User: The target is the RQC P-site tRNA stabilizing factor: MRLDKFLKVSRLIKRRTLAKEVCDGGGVEVNRRPAKASTEVKPGDVLTLKLGNRWQTVEVLATPEHIAANQARETYRVLAEGQAENPEK

The starting binder is an antibody Fv: VH: QVQLVQSGAEVRKPGASTKVSCKASGYTLTSGQFHWVRQAPGQGLEWMGIIGILLGKATYAQKLQGRVTMTRDTSTSTVYMELSSLRSEDTAVYYCARDEIDERTGLSYILYWGQGTLVTVSS VL: QSVLTQPSSVSGTPGQRVTISCSGSSSNIGIASVNWYQQLPGTAPKLLIYGNNKRPSGVPDRFSGSKSGTSASLAISGLQSEDEADYYCAAVDVSLNEDVFGGGTKLTVL

Co-folded model of the target and the binder:
Amino acid sequence: MRLDKFLKVSRLIKRRTLAKEVCDGGGVEVNRRPAKASTEVKPGDVLTLKLGNRWQTVEVLATPEHIAANQARETYRVLAEGQAENPEK
Amino acid sequence: QVQLVQSGAEVRKPGASTKVSCKASGYTLTSGQFHWVRQAPGQGLEWMGIIGILLGKATYAQKLQGRVTMTRDTSTSTVYMELSSLRSEDTAVYYCARDEIDERTGLSYILYWGQGTLVTVSS
Amino acid sequence: QSVLTQPSSVSGTPGQRVTISCSGSSSNIGIASVNWYQQLPGTAPKLLIYGNNKRPSGVPDRFSGSKSGTSASLAISGLQSEDEADYYCAAVDVSLNEDVFGGGTKLTVL
Repeated sequence: MRLDKFLKVSRLIKRRTLAKEVCDGGGVEVNRRPAKASTEVKPGDVLTLKLGNRWQTVEVLATPEHIAANQARETYRVLAEGQAENPEK
Repeated sequence: QVQLVQSGAEVRKPGASTKVSCKASGYTLTSGQFHWVRQAPGQGLEWMGIIGILLGKATYAQKLQGRVTMTRDTSTSTVYMELSSLRSEDTAVYYCARDEIDERTGLSYILYWGQGTLVTVSS
Repeated sequence: QSVLTQPSSVSGTPGQRVTISCSGSSSNIGIASVNWYQQLPGTAPKLLIYGNNKRPSGVPDRFSGSKSGTSASLAISGLQSEDEADYYCAAVDVSLNEDVFGGGTKLTVL
């Protein structure tokens, strides 16, 4: 599944256009590599998201084409979170 | 309070399969993530994989890929782990465990553990 | 051959403070939070610390966790005889796409 689509489906980023902007602005890494909106994601992949002064690291658990908003949290699990800067670097 | 109750101890021969069950007690299993973790006698904990209940999607440890299958049955509130082509080194206590979510931060972490199931592989 | 390295054993006397180290890499502790588990003999593991330094309900505040770079530490203050157990660190490793455990540390209360 495209990264920008996954971010919308999972509700990690609610609008696909915003998800594309965040990806293309360097706000997302997939498995510690900078990613584009078109980057393929699959279950087991780890995403690091930077949104403003917040960041989080999530593992992709599933990539369904469609999911209800109240079930979207089942598509990922959160591995780490924080503010200001990614703790890796 | 969540309780995870596992099936009883098993003895298997090399080359056979085993299927361990883990029943969630006190609620209907509709969501969440479950792990399987094993521990060989006198050894440490080894992660085997994770399964999501809603979508039934599983991810396995690479060492076990091709031999392990995790499934769920929401009608009986039960998750399963099946390990095939058993070897003596598969002798272990097998634990199921469930994630919880910290609502303040969104963090996922393993909180609830089953009692463990001893699987012995001997000829 | 654990991905996360812990000392095989540590010891202390009642009332003392002990620490248990956990050494990983940029592919695990460096990017994911660390959890700690206590395992009493003959029982299932029990969560002590999640999110590097957070205690779940019911865990005494004498248990604390920390993380710096690619290493983590569990501290136990006011050591009690009931703390004699095995302790495991855990994190997700993004290169393996797996959860990984340390090899475990046996804590002896003298």

Where does it sit on the target?

Model: I mark binder residues HC for heavy chain or LC for light chain, numbered sequentially along each. Unmarked residues belong to the target.

The Fv covers a strand running from Tyr76 to Glu81, with backbone hydrogen bonds from HC Ser108 to Val78 and from LC Ser33 to Leu79. The HC loops also meet Leu61 and the helical residues Arg73 and Glu74, while the LC loops reach Arg32, Gly44, Val46 and Arg77. All structures and binding changes here come from computation on predicted interfaces, not from measurement.

User: What does HC p.Gly106Met do?

Model: Predicted binding is essentially unchanged. HC Gly106, in CDR-H3, only grazes Arg73 and Val78, whereas methionine rests against both. There seems to be room for a side chain, but filling it brings no clear gain, so the starting design remains the running best.

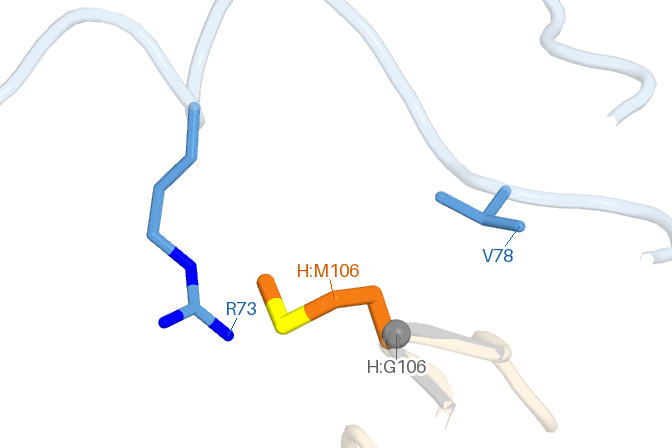
HC p.Gly106Met beside Arg73 and Val78, with the old side chain gray, the new one orange and target residues blue. Only one of the repeated predictions is pictured each time, with dashes for its possible hydrogen bonds; the text goes by what most predictions agree on, which may be fewer bonds.

User: And LC p.Asn97Asp?

Model: This variant ranks lower. The CDR-L3 asparagine lies against Gly44, while aspartate gives up that contact and puts a negative charge near Glu59. Repulsion is a likely cause, though HC Gln33 also loses its contacts with Leu61 and Glu74 as the interface shifts.

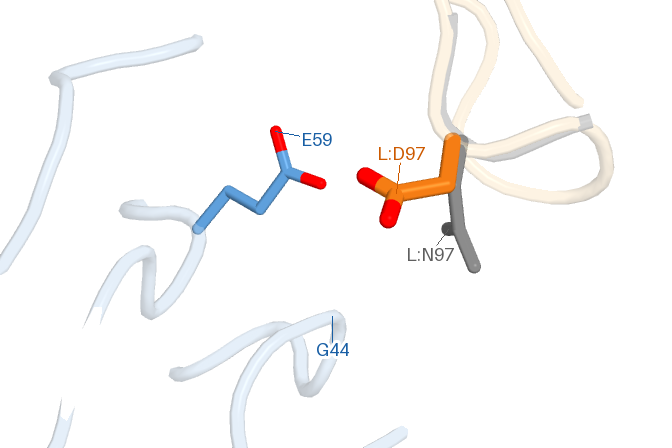
LC p.Asn97Asp with Gly44 and Glu59, the old binder overlaid on the new pose.

User: How about HC p.Leu107Tyr?

Model: It is predicted to destabilize the complex severely. The CDR-H3 leucine fits against Val78, Ala80 and Glu81. With tyrosine, the binder cannot be placed reliably, so its new contacts are unknown. The larger, rigid ring may not fit along the strand.

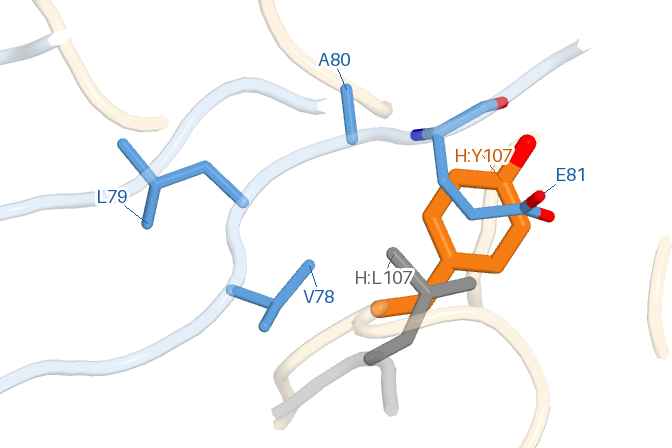
HC p.Leu107Tyr overlaid on the earlier design's pose, with Val78, Leu79, Ala80 and Glu81.

User: What happens with HC p.Ser108Leu?

Model: It comes out far behind in the prediction. Like serine, leucine at this CDR-H3 position touches Arg77, but the backbone hydrogen bond to Val78 disappears, as do HC Gln33's contacts with Leu61 and Glu74. The extra bulk probably keeps the loop from pairing with the target strand.

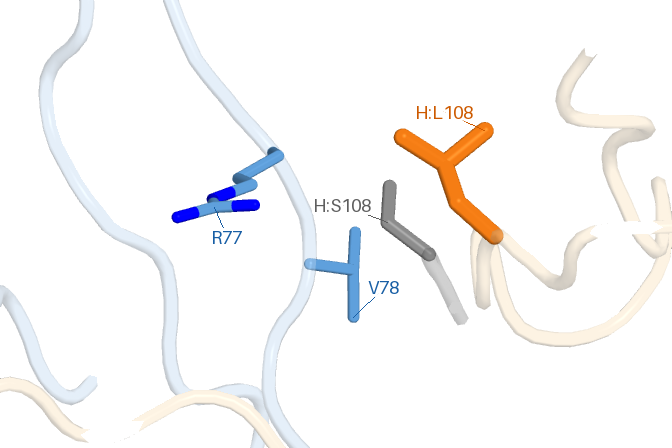
HC p.Ser108Leu with Arg77 and Val78.

User: What about LC p.Asn97Lys?

Model: It ranks about level with the running best and is not kept. Where asparagine simply touches Gly44, lysine hydrogen-bonds to its backbone and lies against Val46 and Glu59. Losses elsewhere, including the bond from HC Gln33 to Glu74, may offset these gains. Near acidic Glu59, positive charge appears better tolerated than negative.

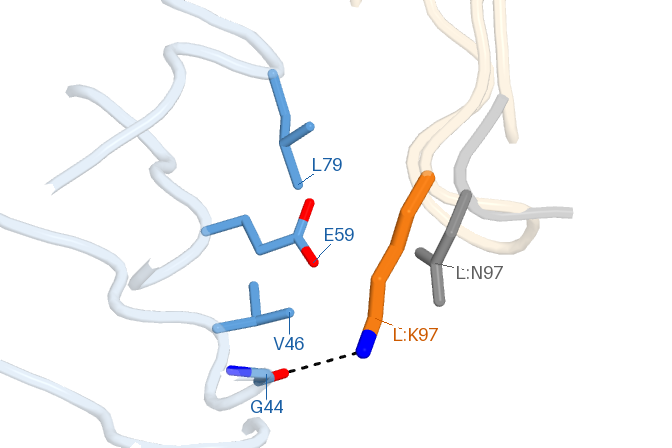
LC p.Asn97Lys with Gly44, Val46, Glu59 and Leu79, the old binder overlaid on the new pose.

User: And LC p.Ser33Arg?

Model: Predicted binding is sharply reduced. This CDR-L1 serine hydrogen-bonds to the Leu79 backbone through both its own backbone and its hydroxyl. The arginine variant yields no dependable structure, but such a long side chain plausibly prevents that close approach.

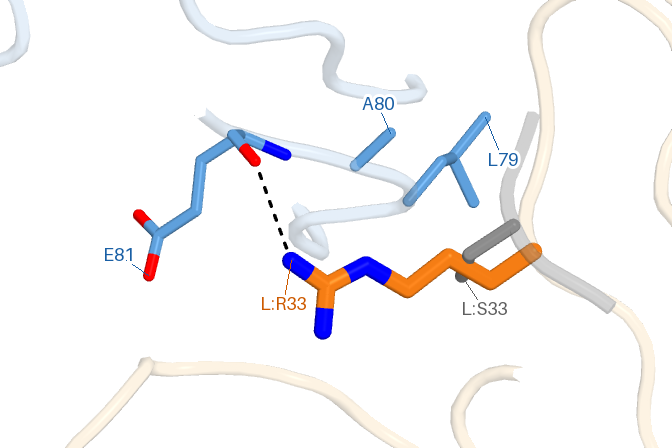
LC p.Ser33Arg with Leu79, Ala80 and Glu81.

User: How does HC p.Thr105Lys fare?

Model: It is expected to hurt badly. The CDR-H3 threonine sits against Glu81, so lysine might seem to offer a salt bridge, yet the variant's placement is too uncertain to show one. Threonine's compact, branched shape may matter more than complementary charge.

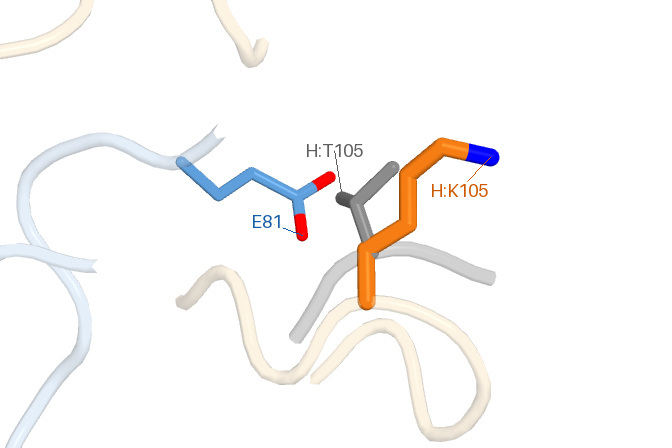
HC p.Thr105Lys with Glu81.

User: What does HC p.Ile101Asp do?

Model: It ranks far lower. The CDR-H3 isoleucine leans against Arg73, and aspartate replaces that packing with a salt bridge. The ion pair probably fails to repay the lost nonpolar contact and the cost of stripping water from a carboxylate.

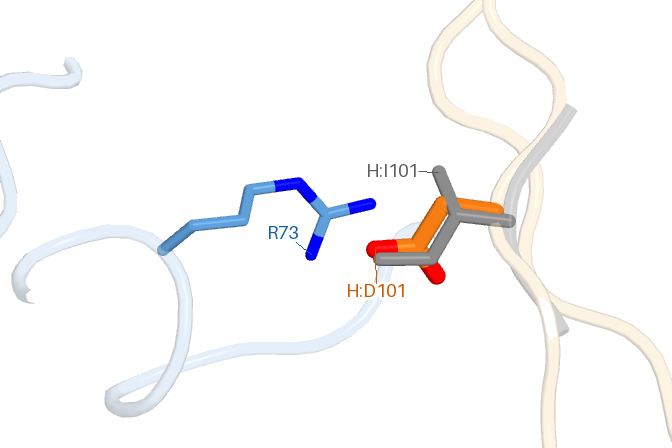
HC p.Ile101Asp with Arg73.

User: And HC p.Ser31Thr?

Model: Predicted binding is improved, and this variant becomes the running best. In CDR-H1, serine scarcely reaches Glu74, while threonine settles against it. The added methyl group seems to fill a small gap without sacrificing the hydroxyl.

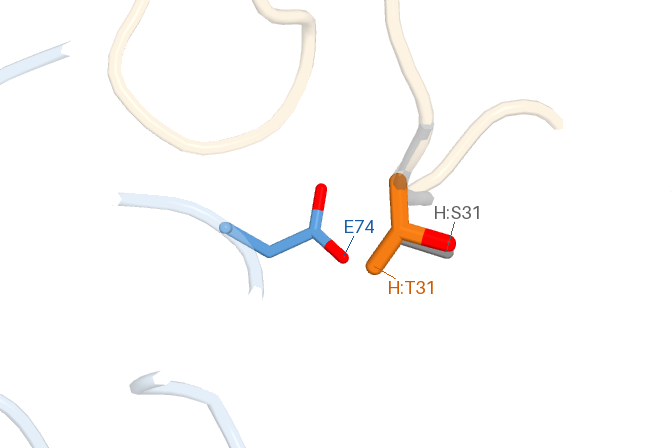
HC p.Ser31Thr with Glu74.

User: With that edit carried forward, what about LC p.Val94Ile?

Model: The prediction hardly moves, so valine stays. At this CDR-L3 position both side chains contact Arg32 and Val46. Isoleucine also reaches Asn31, but LC Ile31 loses a backbone hydrogen bond to Thr57, perhaps cancelling the gain.

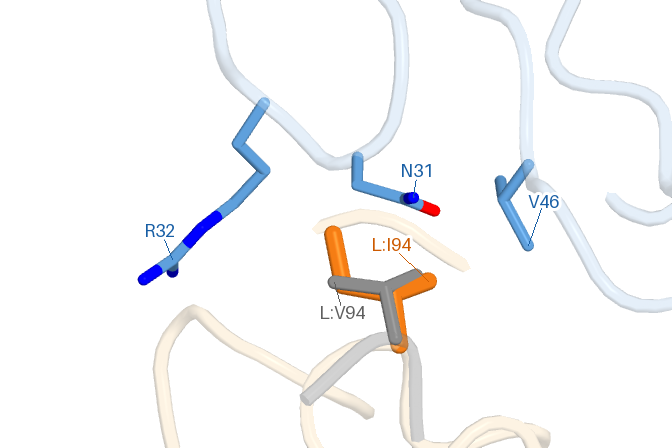
LC p.Val94Ile with target Asn31, Arg32 and Val46.

User: What if HC p.Thr105Asn and LC p.Asn97Asp come together?

Model: The pair is predicted to destabilize the complex greatly. The original residues touch Glu81 and Gly44, respectively, and the variant has no trustworthy pose to compare. The LC edit is unfavorable alone in the starting design, but the HC edit's share cannot be separated out.

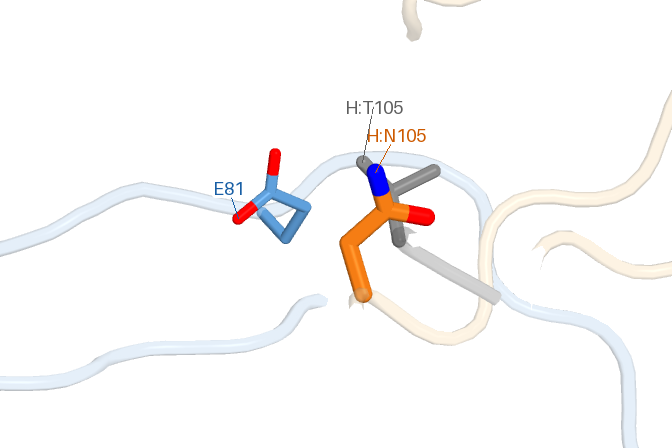
HC p.Thr105Asn with Glu81.

User: How does HC p.Leu107Tyr do on this running best?

Model: Again it falls far behind in the prediction. Leucine's fit against Val78, Ala80 and Glu81 gives way to an unresolved binding mode. The same result in both backgrounds suggests that this spot suits an aliphatic side chain better than a bulky phenol.

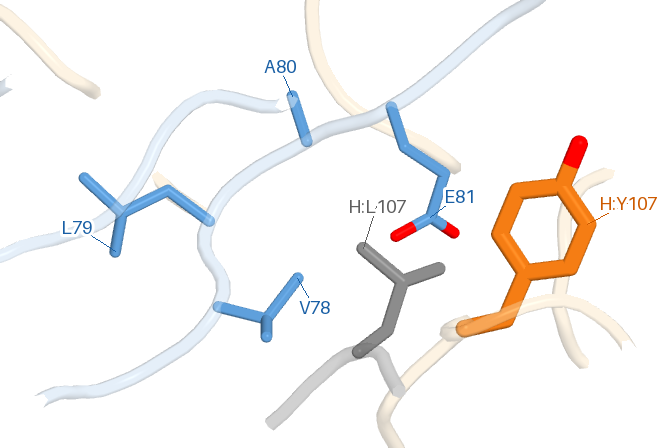
HC p.Leu107Tyr with Val78, Leu79, Ala80 and Glu81.

User: And HC p.Gly106Asp?

Model: Predicted binding is reduced. In the running best, the glycine backbone hydrogen-bonds to Arg73. Aspartate substitutes a salt bridge, while HC Leu55 parts from Ala62 and HC Ser108 from Arg77. Since methionine is tolerated here, the charge is a likelier problem than merely having a side chain.

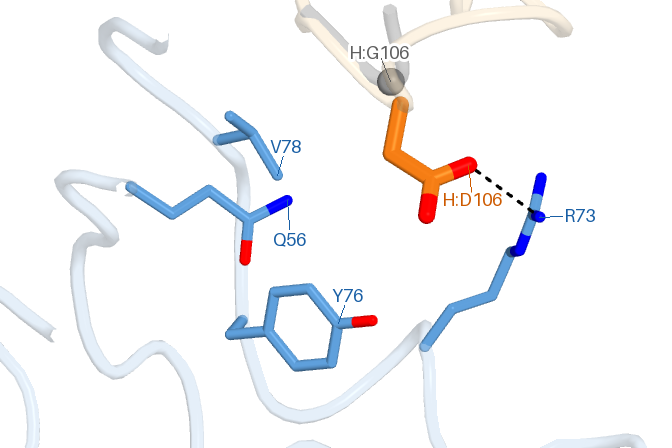
HC p.Gly106Asp with Gln56, Arg73, Tyr76 and Val78.

User: What about LC p.Ser26Thr?

Model: It ranks about the same and is not carried forward. Either residue at this CDR-L1 position hydrogen-bonds to Arg32, and the extra methyl group finds no new partner.

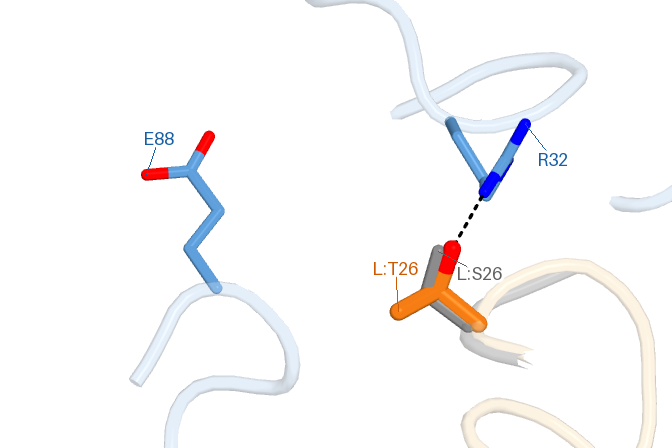
LC p.Ser26Thr with Arg32 and Glu88.

User: What happens with HC p.Ser108Gly?

Model: This edit is expected to hurt considerably. Glycine keeps the backbone bond to Val78 but loses serine's contact with Arg77, and HC Leu55 and HC Lys57 both leave Ala62. It may also loosen the loop. Taken with the leucine variant, this suggests a need for a side chain, but a small one.

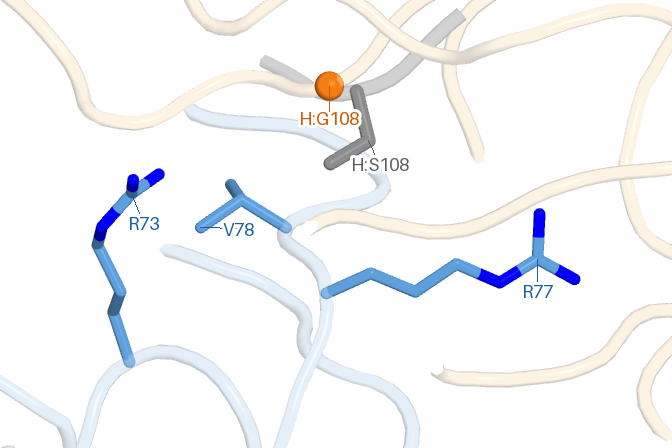
HC p.Ser108Gly with Arg73, Arg77 and Val78.

User: And HC p.Thr31Gln?

Model: It ranks lower, so threonine stays. Both residues contact Glu74, so the local contacts do not explain the drop. The longer side chain may nudge the binder, since HC Leu55 trades Pro64 for Glu74, HC Ser108 loses Arg77 and LC Val94 loses Arg32.

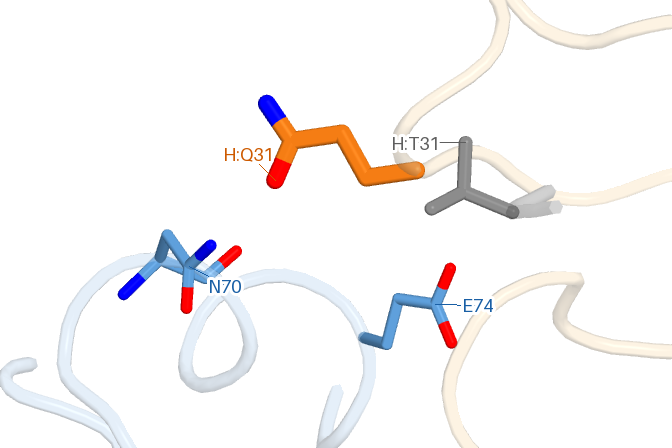
HC p.Thr31Gln with Asn70 and Glu74.

User: What does HC p.Asp99Glu do?

Model: It is predicted to stabilize the complex and joins the running best. The CDR-H3 aspartate only brushes Arg77, whereas glutamate forms a salt bridge with it. One more methylene apparently brings an existing charge within reach. HC Ser108 also gains hydrogen bonds to Arg73 and the Val78 backbone, although HC Leu55 loses Ala62 and Pro64.

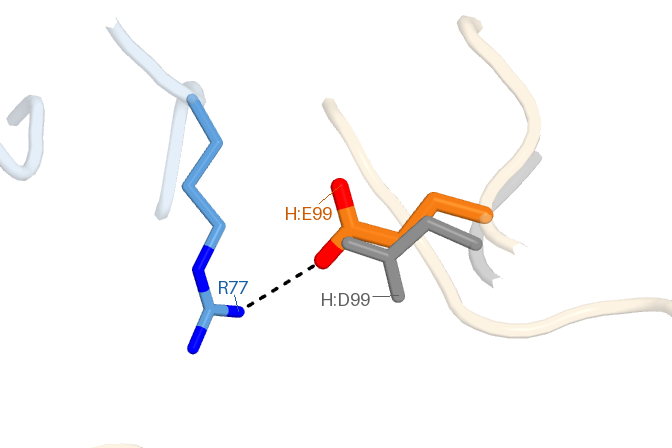
HC p.Asp99Glu with Arg77.

User: How about HC p.Gln33His together with HC p.Gly52Leu?

Model: The pair comes out ahead in the prediction, and both edits are kept. In CDR-H1, glutamine touches Leu61 and hydrogen-bonds to Glu74, while histidine lies against both and bonds to the Glu74 backbone. In CDR-H2, glycine has no consistent contact, but leucine meets Leu61. Nearby, HC Leu54 gains contact with Ile67 and a backbone bond to Glu74, though HC Ile50 leaves Arg77. Fuller burial of hydrophobic Leu61 may explain the gain, but neither edit can be credited alone.

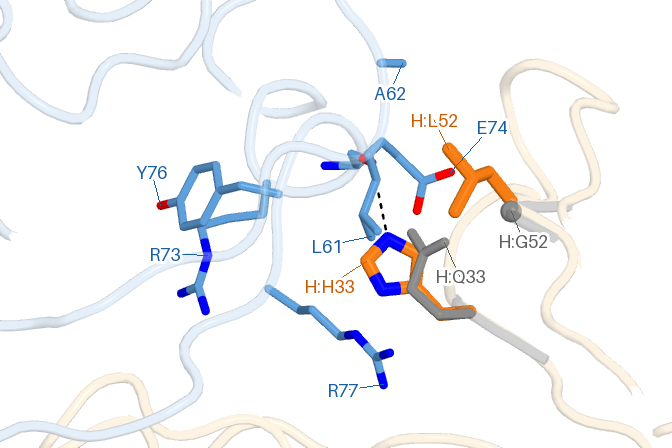
HC p.Gln33His and HC p.Gly52Leu with Leu61, Ala62, Arg73, Glu74, Tyr76 and Arg77.

User: Which design is best overall?

Model: The one combining HC p.Ser31Thr, p.Gln33His, p.Gly52Leu and p.Asp99Glu. It ranks far higher than the start, and its interface is predicted with confidence.

Its sequence is: VH: QVQLVQSGAEVRKPGASTKVSCKASGYTLTTGHFHWVRQAPGQGLEWMGIILILLGKATYAQKLQGRVTMTRDTSTSTVYMELSSLRSEDTAVYYCAREEIDERTGLSYILYWGQGTLVTVSS VL: QSVLTQPSSVSGTPGQRVTISCSGSSSNIGIASVNWYQQLPGTAPKLLIYGNNKRPSGVPDRFSGSKSGTSASLAISGLQSEDEADYYCAAVDVSLNEDVFGGGTKLTVL

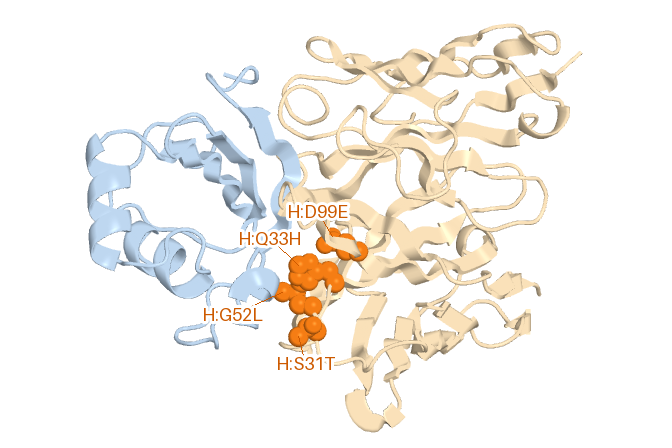
The whole final complex, with the target pale blue, the binder pale orange and side chains that differ from the start as orange spheres.

User: So what does this target want from a binder?

Model: The predictions favor close pairing with the target strand, through small serines at HC 108 and LC 33 that bond to the Val78 and Leu79 backbones. Alongside, they favor HC Leu107 and HC Thr105 against Glu81, and nonpolar HC Ile101 against Arg73. Arg77 suits acidic partners that can reach it, here HC Glu99 and LC Asp99. Around Glu74 and Leu61, the preference is for compact threonine at HC 31 and the combination of HC His33 and HC Leu52. LC 26 and LC 94 accept conservative edits without benefit.

The predictions argue against bulky replacements along the strand, glycine at HC 108 and negative charge near Glu59. They also discourage introducing a charge just because an opposite one is close, as with aspartate at HC 101 or HC 106, or lysine at HC 105. They favor keeping the snug strand contacts and extending nearby side chains that fall just short of the target.